A methionine sits among acidic neighbors on the surface of the target, a carrier domain-containing protein from Actinomycetes. It lies in a short helical stretch flanked by loops, and this patch was the site for a 124-residue nanobody. All structures and binding outcomes described here were computed, not measured.

Target sequence: MTSSTRQSAEELLDLLTTEFGATEGSTAETPFDMMEFDSLVLVEVAVELSRRFGTEVPHEEVQEAGNVTGTVELLKSKGVAV

Starting nanobody: QVQLQESGGGLVQAGGSLRLSCAASEHTGIIEVAGWFRQAPGKEREFVAAILWDTGRTYYADSVKGRFTISRDNAKRTQYLQMSSLKPEDTAVYYCAAVVSYYQGGRPVDYYYWGQGTQVTVSS

Backbone model:
């Protein structure tokens, strides 16, 4: 994981912690399933990412990404400057 | 009302190995994901490792990658954390956790369960 990717992952993790209530102790490597996110929360996360970065981010792709680190890589693959 | 019971903690020399176990009591739900968090004195709890129960996909904190391995035995409802190349900074209380889903009226409901914690102390 590059230095830029690590910094972007920390920012996304902060969002999930502060706005979506991720389990205390979660890191960028923690699977979403352990962050006390139900399926509706991941849909809302995907909507917020789409809005924030101006590109379509389907919740299925966020779920397959698995964690914050994977989601940063997903965003990069869509051309987002993260 | 799933109960998680950790075992295997203790004192070990730096460079040593230890295996933690976490058994879930009998239940009618489906384990979705299981894992470990740890908390060192004066620090916040932090994620260590997790395994998706059906696929076996694993996740690790960067600080433990290559040294720790999580696995599960579905028949025993038990997850394991094999810790190798232990360092003094791995000293913490280790808590197992599991997410169990139940179907009530055709809808899944997820419950988060935590063990009581087991102390791991790594001496120099």
């Amino acid at each position: 994981m590059t230095s830029s990717t690590r910094q972007s992952a920390e920012e996304l993790l902060d969002l999930l912690t502060t706005e979506f209530g991720a389990t205390e102790g979660s890191t960028a490597e923690t699977p979403f399933d352990m962050m006390e996110f139900d399926s509706l929360v991941l849909v809302e996360v995907a909507v917020e990412l789409s809005r924030r970065f101006g590109t379509e981010v389907p919740h299925e792709e966020v779920q397959e990404a698995g964690n914050v680190t994977g989601t940063v890589e997903l965003l990069k693959s869509k051309g987002v400057a993260v | 009302q799933v109960q998680l019971q950790e075992s295997g903690g203790g004192l070990v020399q730096a460079g040593g190995s230890l295996r933690l176990s976490c058994a879930a009591s009998e239940h009618t739900g489906i384990i979705e994901v299981a894992g470990w968090f740890r908390q060192a004195p004066g620090k916040e709890r932090e994620f260590v490792a997790a395994i998706l129960w059906d696929t076996g996909r694993t996740y690790y904190a960067d600080s433990v990658k290559g040294r720790f391995t999580i696995s599960r035995d579905n028949a025993k409802r038990t997850q394991y954390l094999q810790m190798s190349s232990l360092k003094p900074e791995d000293t913490a209380v280790y808590y197992c956790a599991a997410v169990v889903s139940y179907y009530q009226g055709g809808r899944p409901v997820d419950y988060y369960y935590w063990g009581q914690g087991t102390q791991v102390t790594v001496s120099s």

Numbering runs sequentially along each chain, not by an antibody scheme. That methionine, target M34, initially lay against binder V33, F37 and Y112. Binder F47 formed a backbone hydrogen bond with target G25 and joined binder A50 and Y59 around target P31. Each trial made one or more swaps in the parent, meaning the best design so far.

Trial 1 made E32K in CDR1, where the glutamate had no lasting contact with the target. The variant's predicted binding fell far short of the parent's, and no reliable docking emerged. Lysine might seem a natural match for an acidic surface, but charge alone was a poor guide, and the contacts did not explain the loss.

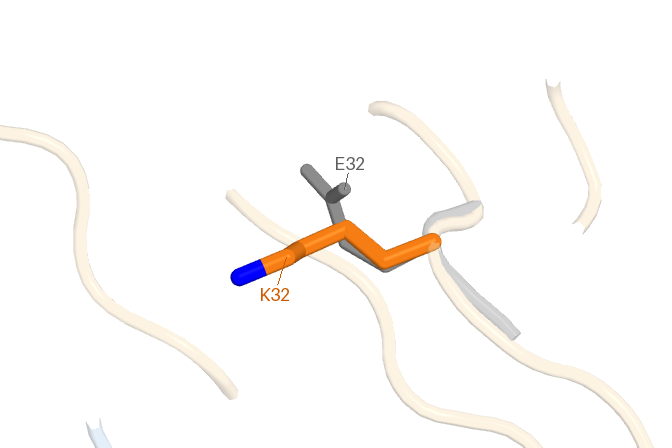
E32K overlaid on the parent's pose, with the old side chain gray and the new one orange; target residues, blue in these close-ups, are too distant to appear. Only one of the repeated predictions is pictured each time, with dashes for its possible hydrogen bonds; the text counts only contacts that most of the models share.

Trial 2 made Y112H in CDR3, where the tyrosine rested against target M34 and E36. According to the prediction, this left the binder no better or worse at holding the target, and the parent stayed. Histidine kept E36 but lost M34, suggesting that the tyrosine had gained little from the methionine.

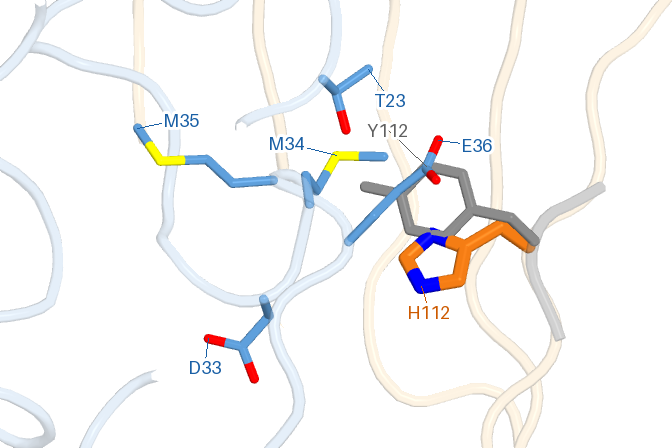
Y112H beside target M34 and E36.

Trial 3 combined G35W + L52K + R57A. The CDR1 glycine grazed target M34, while in CDR2 the leucine lay against target D33 and the arginine hydrogen-bonded to the backbone of target E64 and A65. The prediction flagged a large affinity loss, with no credible placement of the binder. Crowding by tryptophan or the missing arginine bonds could have been responsible, but the swaps were not separated.

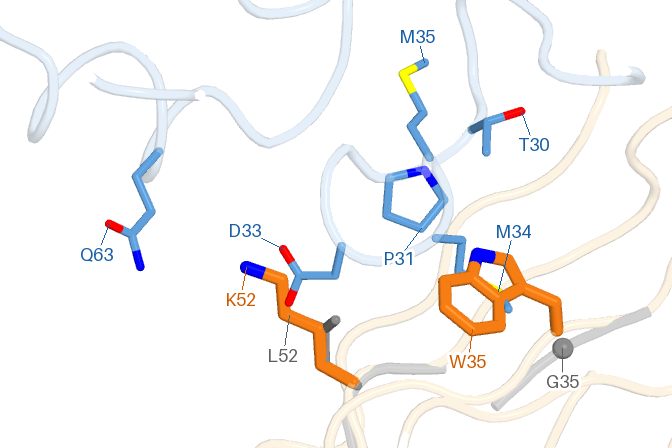
G35W and L52K on the parent's pose, near target P31, D33 and M34.

Trial 4 made Y59R in CDR2, replacing a ring that covered target P31, G66 and N67. Carrying it, the binder was predicted to be severely impaired, and it found no convincing pose. Proline and glycine offer a surface that suits a flat ring, and a flexible, charged arginine was probably a poor substitute.

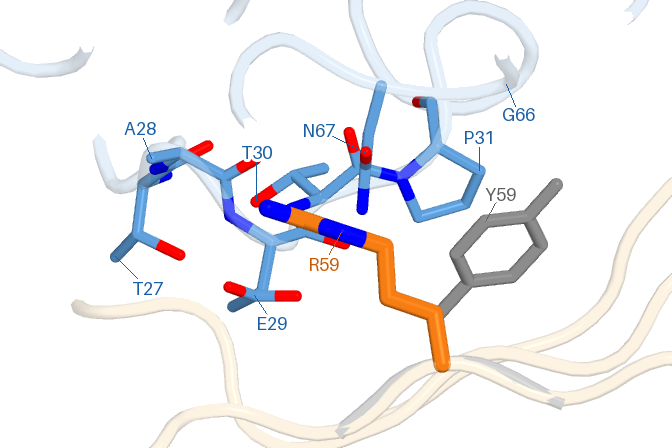
Y59R on the parent's pose, near target P31, G66 and N67.

Trial 5 combined E32K + V33T + V99F. Binder E32 had no regular partner, V33 touched target D33 and M34, and V99 in CDR3 just reached target D33. The variant's modelled binding outperformed the parent's, and all three swaps were carried forward. Threonine, similar in shape to valine, kept both contacts and added a hydrogen bond to D33. Phenylalanine settled against that aspartate, and lysine brushed it. This trial could not divide the credit, but it showed that a swap unfavorable alone, E32K, could be tolerated in company.

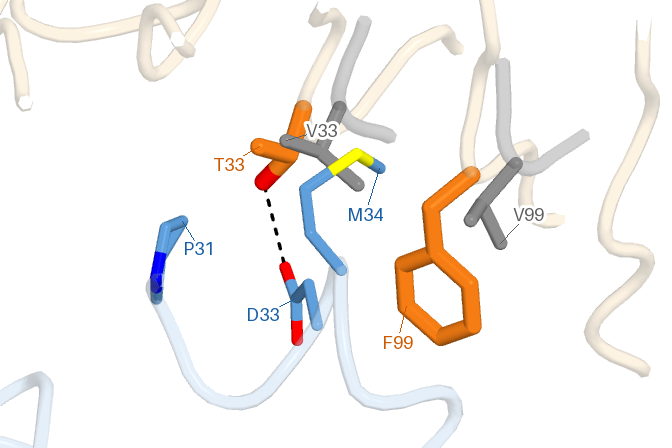
V33T and V99F near target P31, D33 and M34.

Trial 6 made Y112L, at a tyrosine that now touched only target E36. The binder was predicted to hold the target better, and this variant became the parent. Leucine reached both M34 and E36, binder F99 spread onto target E36 and D38, and binder W114 met target T23. A compact, nonpolar side chain may have fitted the methionine while letting its neighbors close in.

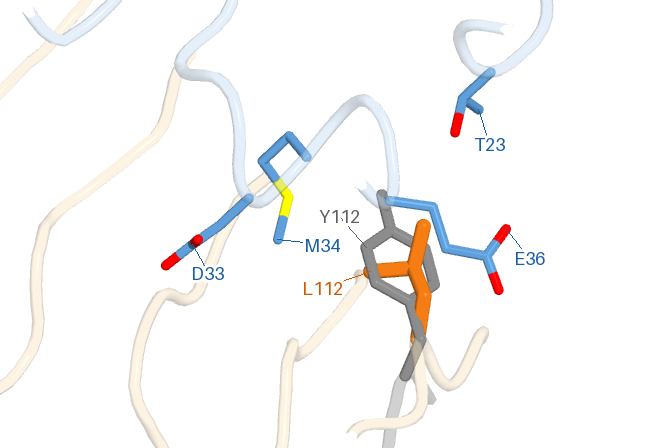
Y112L among target T23, D33, M34 and E36.

Trial 7 made the reversion F99V, removing a ring that spanned target D33, E36 and D38. The calculation flagged a likely affinity loss. Valine touched D33 and M34 but reached neither E36 nor D38, and binder D110 also left D38. This isolated the phenylalanine's value, which probably came from covering more surface. Even acidic side chains have methylene groups against which a ring can rest.

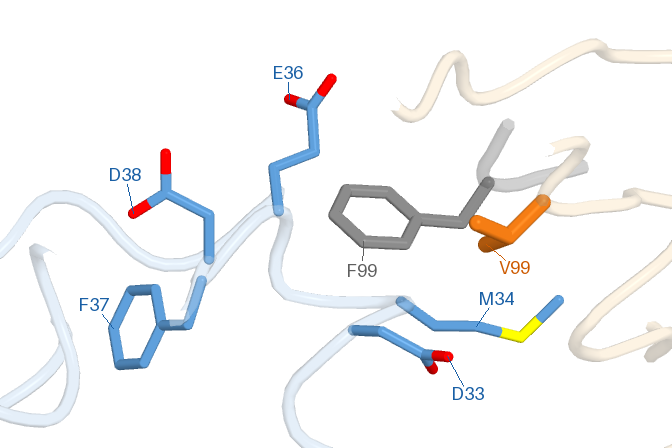
F99V facing target D33, M34, E36 and D38.

Trial 8 made G35A, at the glycine that skimmed target M34. With this swap, predicted binding was greatly impaired. The new methyl group did contact M34, but binder F99 lost target E36 and D38, and binder D110 lost D38. The methionine seemed to need the room that glycine left, consistent with the earlier result for the combination containing tryptophan.

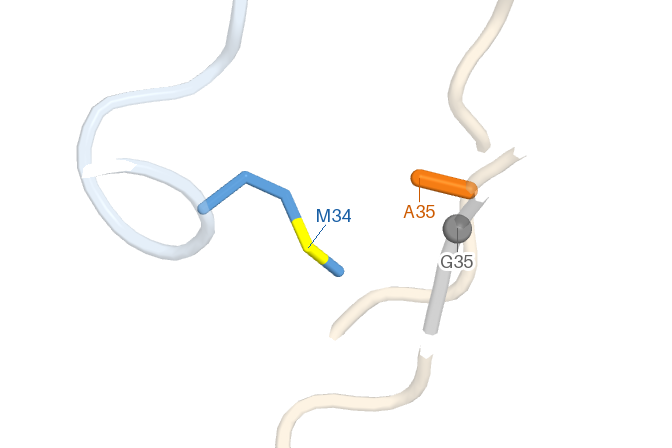
G35A next to target M34.

Trial 9 made A34M in CDR1, where the alanine had only marginal contact with target M34. The variant's computed binding surpassed the parent's, and the swap was kept. The binder's new methionine touched the target just as lightly, so the contacts did not explain the gain. Better packing within the nanobody is one possibility.

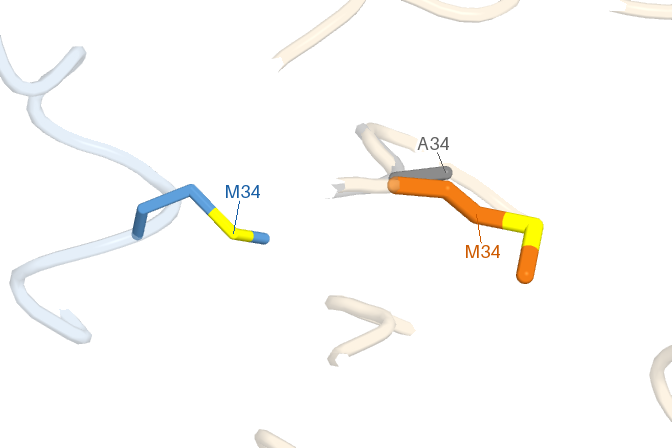
Binder A34M near the target's own M34.

Trial 10 paired R57F + L112N. The arginine bonded to the backbone of target E64 and A65, and the leucine lay against target M34 and E36. By the prediction, the pair made the binder much worse at holding the target. Phenylalanine, unable to donate side-chain hydrogen bonds, found no stable partner, while asparagine kept only E36. Binder F99 also lost E36, although binder R45 gained contact with target E24. Either swap could have caused the decline.

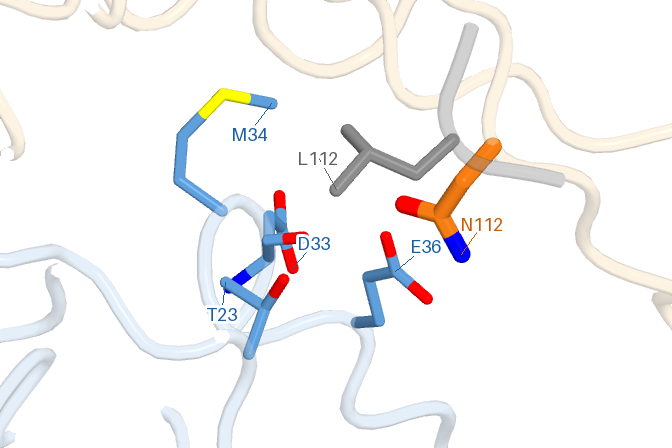
L112N near target M34 and E36.

Trial 11 made P108A in CDR3, at a proline with no persistent target contact. The model flagged a large drop in affinity. Alanine made no contact either, yet the pose shifted, binder R45 lost its hydrogen bond to the backbone of target E24, and binder F99 lost target E36. Proline restricts backbone motion, so it may have held the loop in a useful shape.

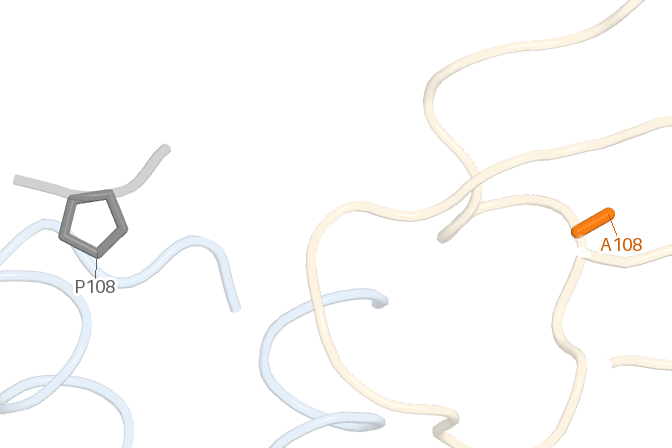
P108A with the old binder laid onto the new pose and no target residue close enough to draw.

Trial 12 combined Y59R + F99I + L112F. The tyrosine touched target P31 and N67, the phenylalanine covered D33, E36 and D38, and the leucine met M34 and E36. Carrying these swaps, the binder was expected to bind far more weakly, and no dependable pose was found. Y59R had already been damaging alone in an earlier parent, so little could be concluded about the other two.

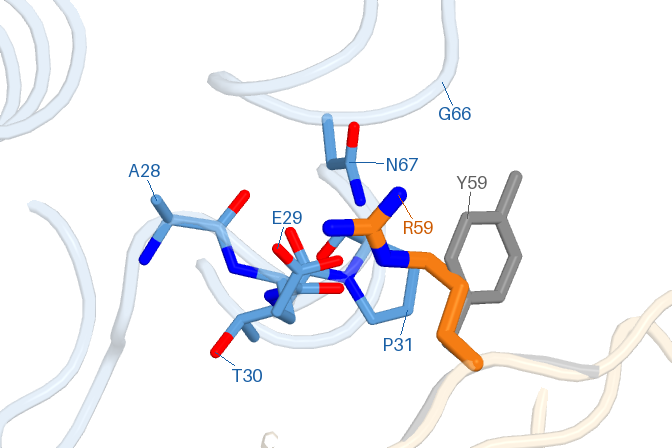
Y59R on the parent's pose, beside target P31, G66 and N67.

Trial 13 paired A50S + L112T. The CDR2 alanine sat against target P31, and the leucine against target M34 and E36. The variant's predicted binding badly underperformed the parent's, with its placement left uncertain. Both swaps put hydroxyl groups into nonpolar contacts, a plausible cost that this trial could not assign to either.

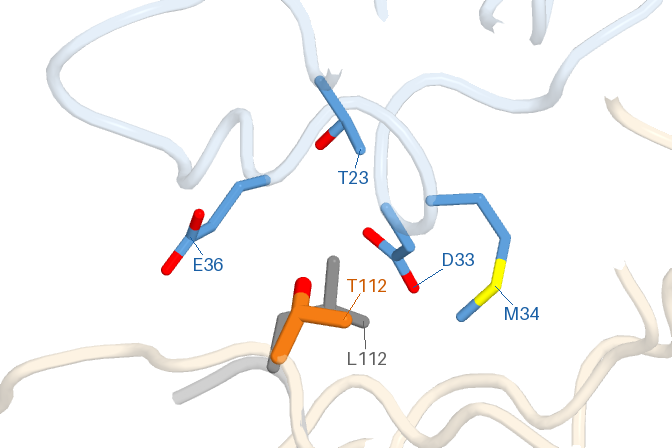
L112T on the parent's pose, near target M34 and E36.

Trial 14 made A50S alone, again at the alanine facing target P31. According to the prediction, the binder's hold became much weaker. Serine still touched P31, but binder F99 and D110 both lost target D38. Burying a hydroxyl against a proline ring probably cost hydrogen bonds to water without replacing them, so this swap may have accounted for much of the previous result.

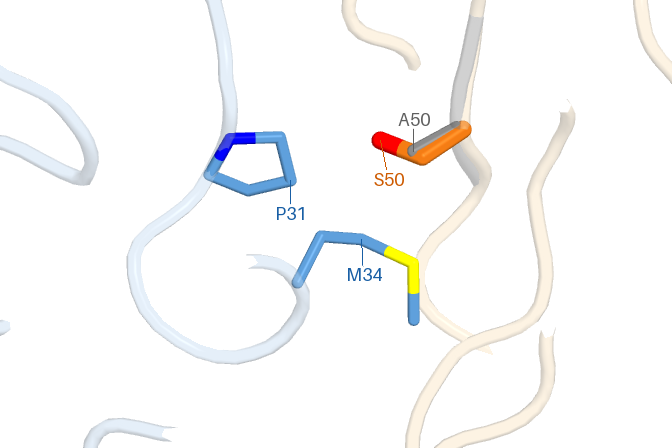
A50S beside target P31 and M34.

Trial 15 paired Y59F + Y111E. Binder Y59 rested on target P31 and N67, while Y111 in CDR3 had no consistent contact. The prediction flagged an affinity gain, and both swaps entered the parent. Phenylalanine covered P31, G66 and N67, and glutamate lightly touched target E36. Binder L112 added contact with target T23 and a backbone hydrogen bond to E36. The ring evidently could do without its hydroxyl, and CDR3 may have seated more closely, but neither swap was tested alone.

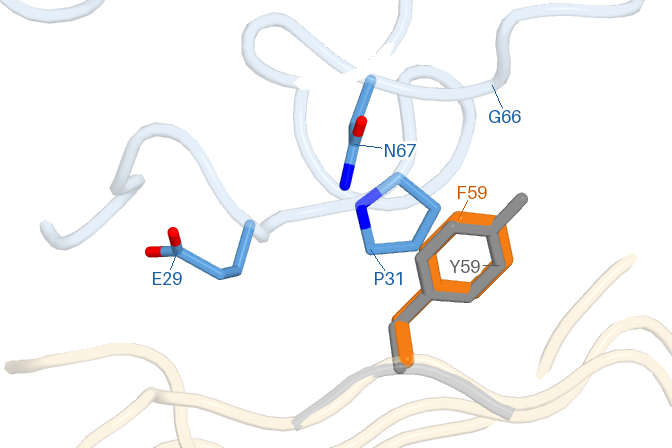
Y59F against target P31, G66 and N67.

Trial 16 made D110G in CDR3, where the aspartate lay against target D38 despite their shared negative charge. With glycine there, the binder was essentially unchanged in predicted binding, and the parent was retained. Glycine scarcely reached D38. Relief from repulsion may have been offset by lost contact or a looser loop.

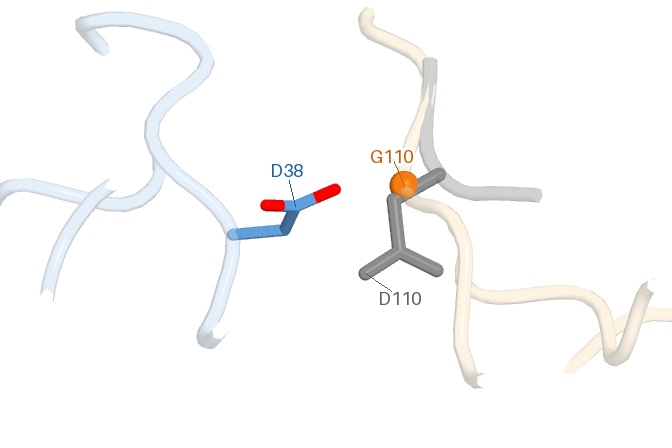
D110G near target D38.

Trial 17 made L112Y. The leucine touched target T23, M34 and E36, and its backbone hydrogen-bonded to E36. The variant's modelled binding underperformed the parent's. Tyrosine bonded to the backbone of target E36 and F37, and binder R45 and W114 gained hydrogen bonds too. However, position 112 lost T23 and M34, and binder F99 lost E36 and D38. As in trial 6, leucine's fit seemed more valuable, even against added polar contacts.

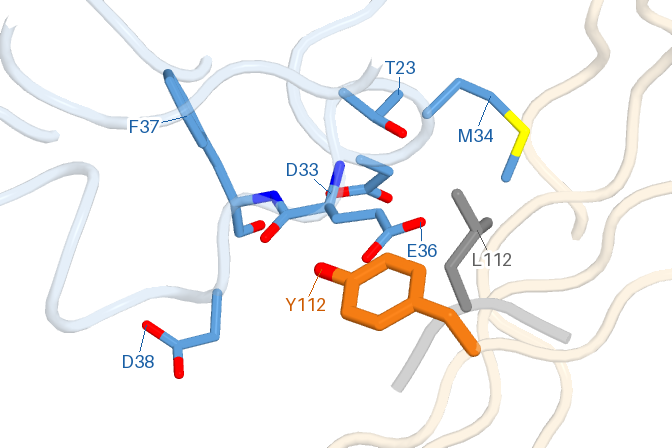
L112Y among target T23, M34, E36 and F37.

Trial 18 combined F59Y + F99P + L112I. Binder F59 covered target P31, G66 and N67; F99 spanned target D33, E36, F37 and D38; and L112 met target T23, M34 and E36. The prediction made this binder far worse at holding the target. Tyrosine lost G66, proline reached only D33 and M34, and isoleucine kept only E36. Binder R57 also lost its bond to target A65. Losing the ring at 99 probably contributed, given trial 7, though the effects were entangled.

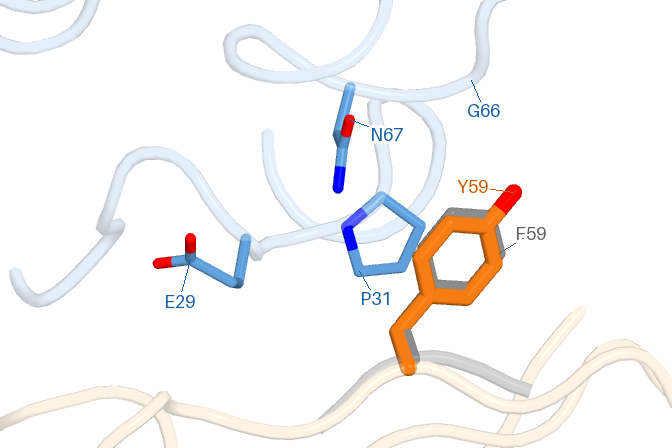
F59Y near target P31, G66 and N67.

The best design overall came from trial 15 and carried E32K + V33T + A34M + Y59F + V99F + Y111E + Y112L. Its interface was modelled with confidence, and its predicted binding was far better than the starting nanobody's.

Final nanobody: QVQLQESGGGLVQAGGSLRLSCAASEHTGIIKTMGWFRQAPGKEREFVAAILWDTGRTFYADSVKGRFTISRDNAKRTQYLQMSSLKPEDTAVYYCAAFVSYYQGGRPVDELYWGQGTQVTVSS

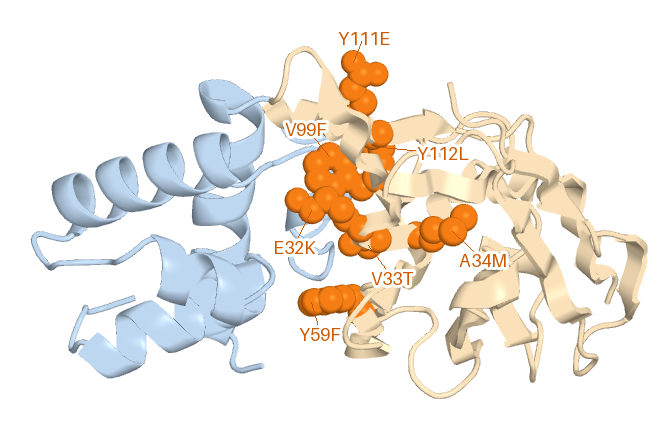
The final complex, with the target pale blue, the binder pale orange and the changed side chains as orange spheres.

For this target, the predictions favored close nonpolar packing around its M34 and P31, even within acidic surroundings. Target M34 was best served by leucine at binder position 112 and by the space glycine left at 35. Target P31 suited a small, nonpolar alanine at 50 and an aromatic ring at 59. Phenylalanine at 99 covered the stretch from target D33 to D38. Binder M34 and P108 were also favored, apparently for indirect reasons.

Hydrogen bonds in the preferred model ran from binder T33 to target D33, and from binder R57, F47 and R45 to the target backbone at E64 and A65, G25 and E24 respectively, though none was tested in isolation. The predictions argued against filling position 35, placing a hydroxyl at 50, putting arginine at 59, shrinking 99 or returning to tyrosine at 112. They also gave no support for adding positive charge or removing negative charge simply because the target is acidic.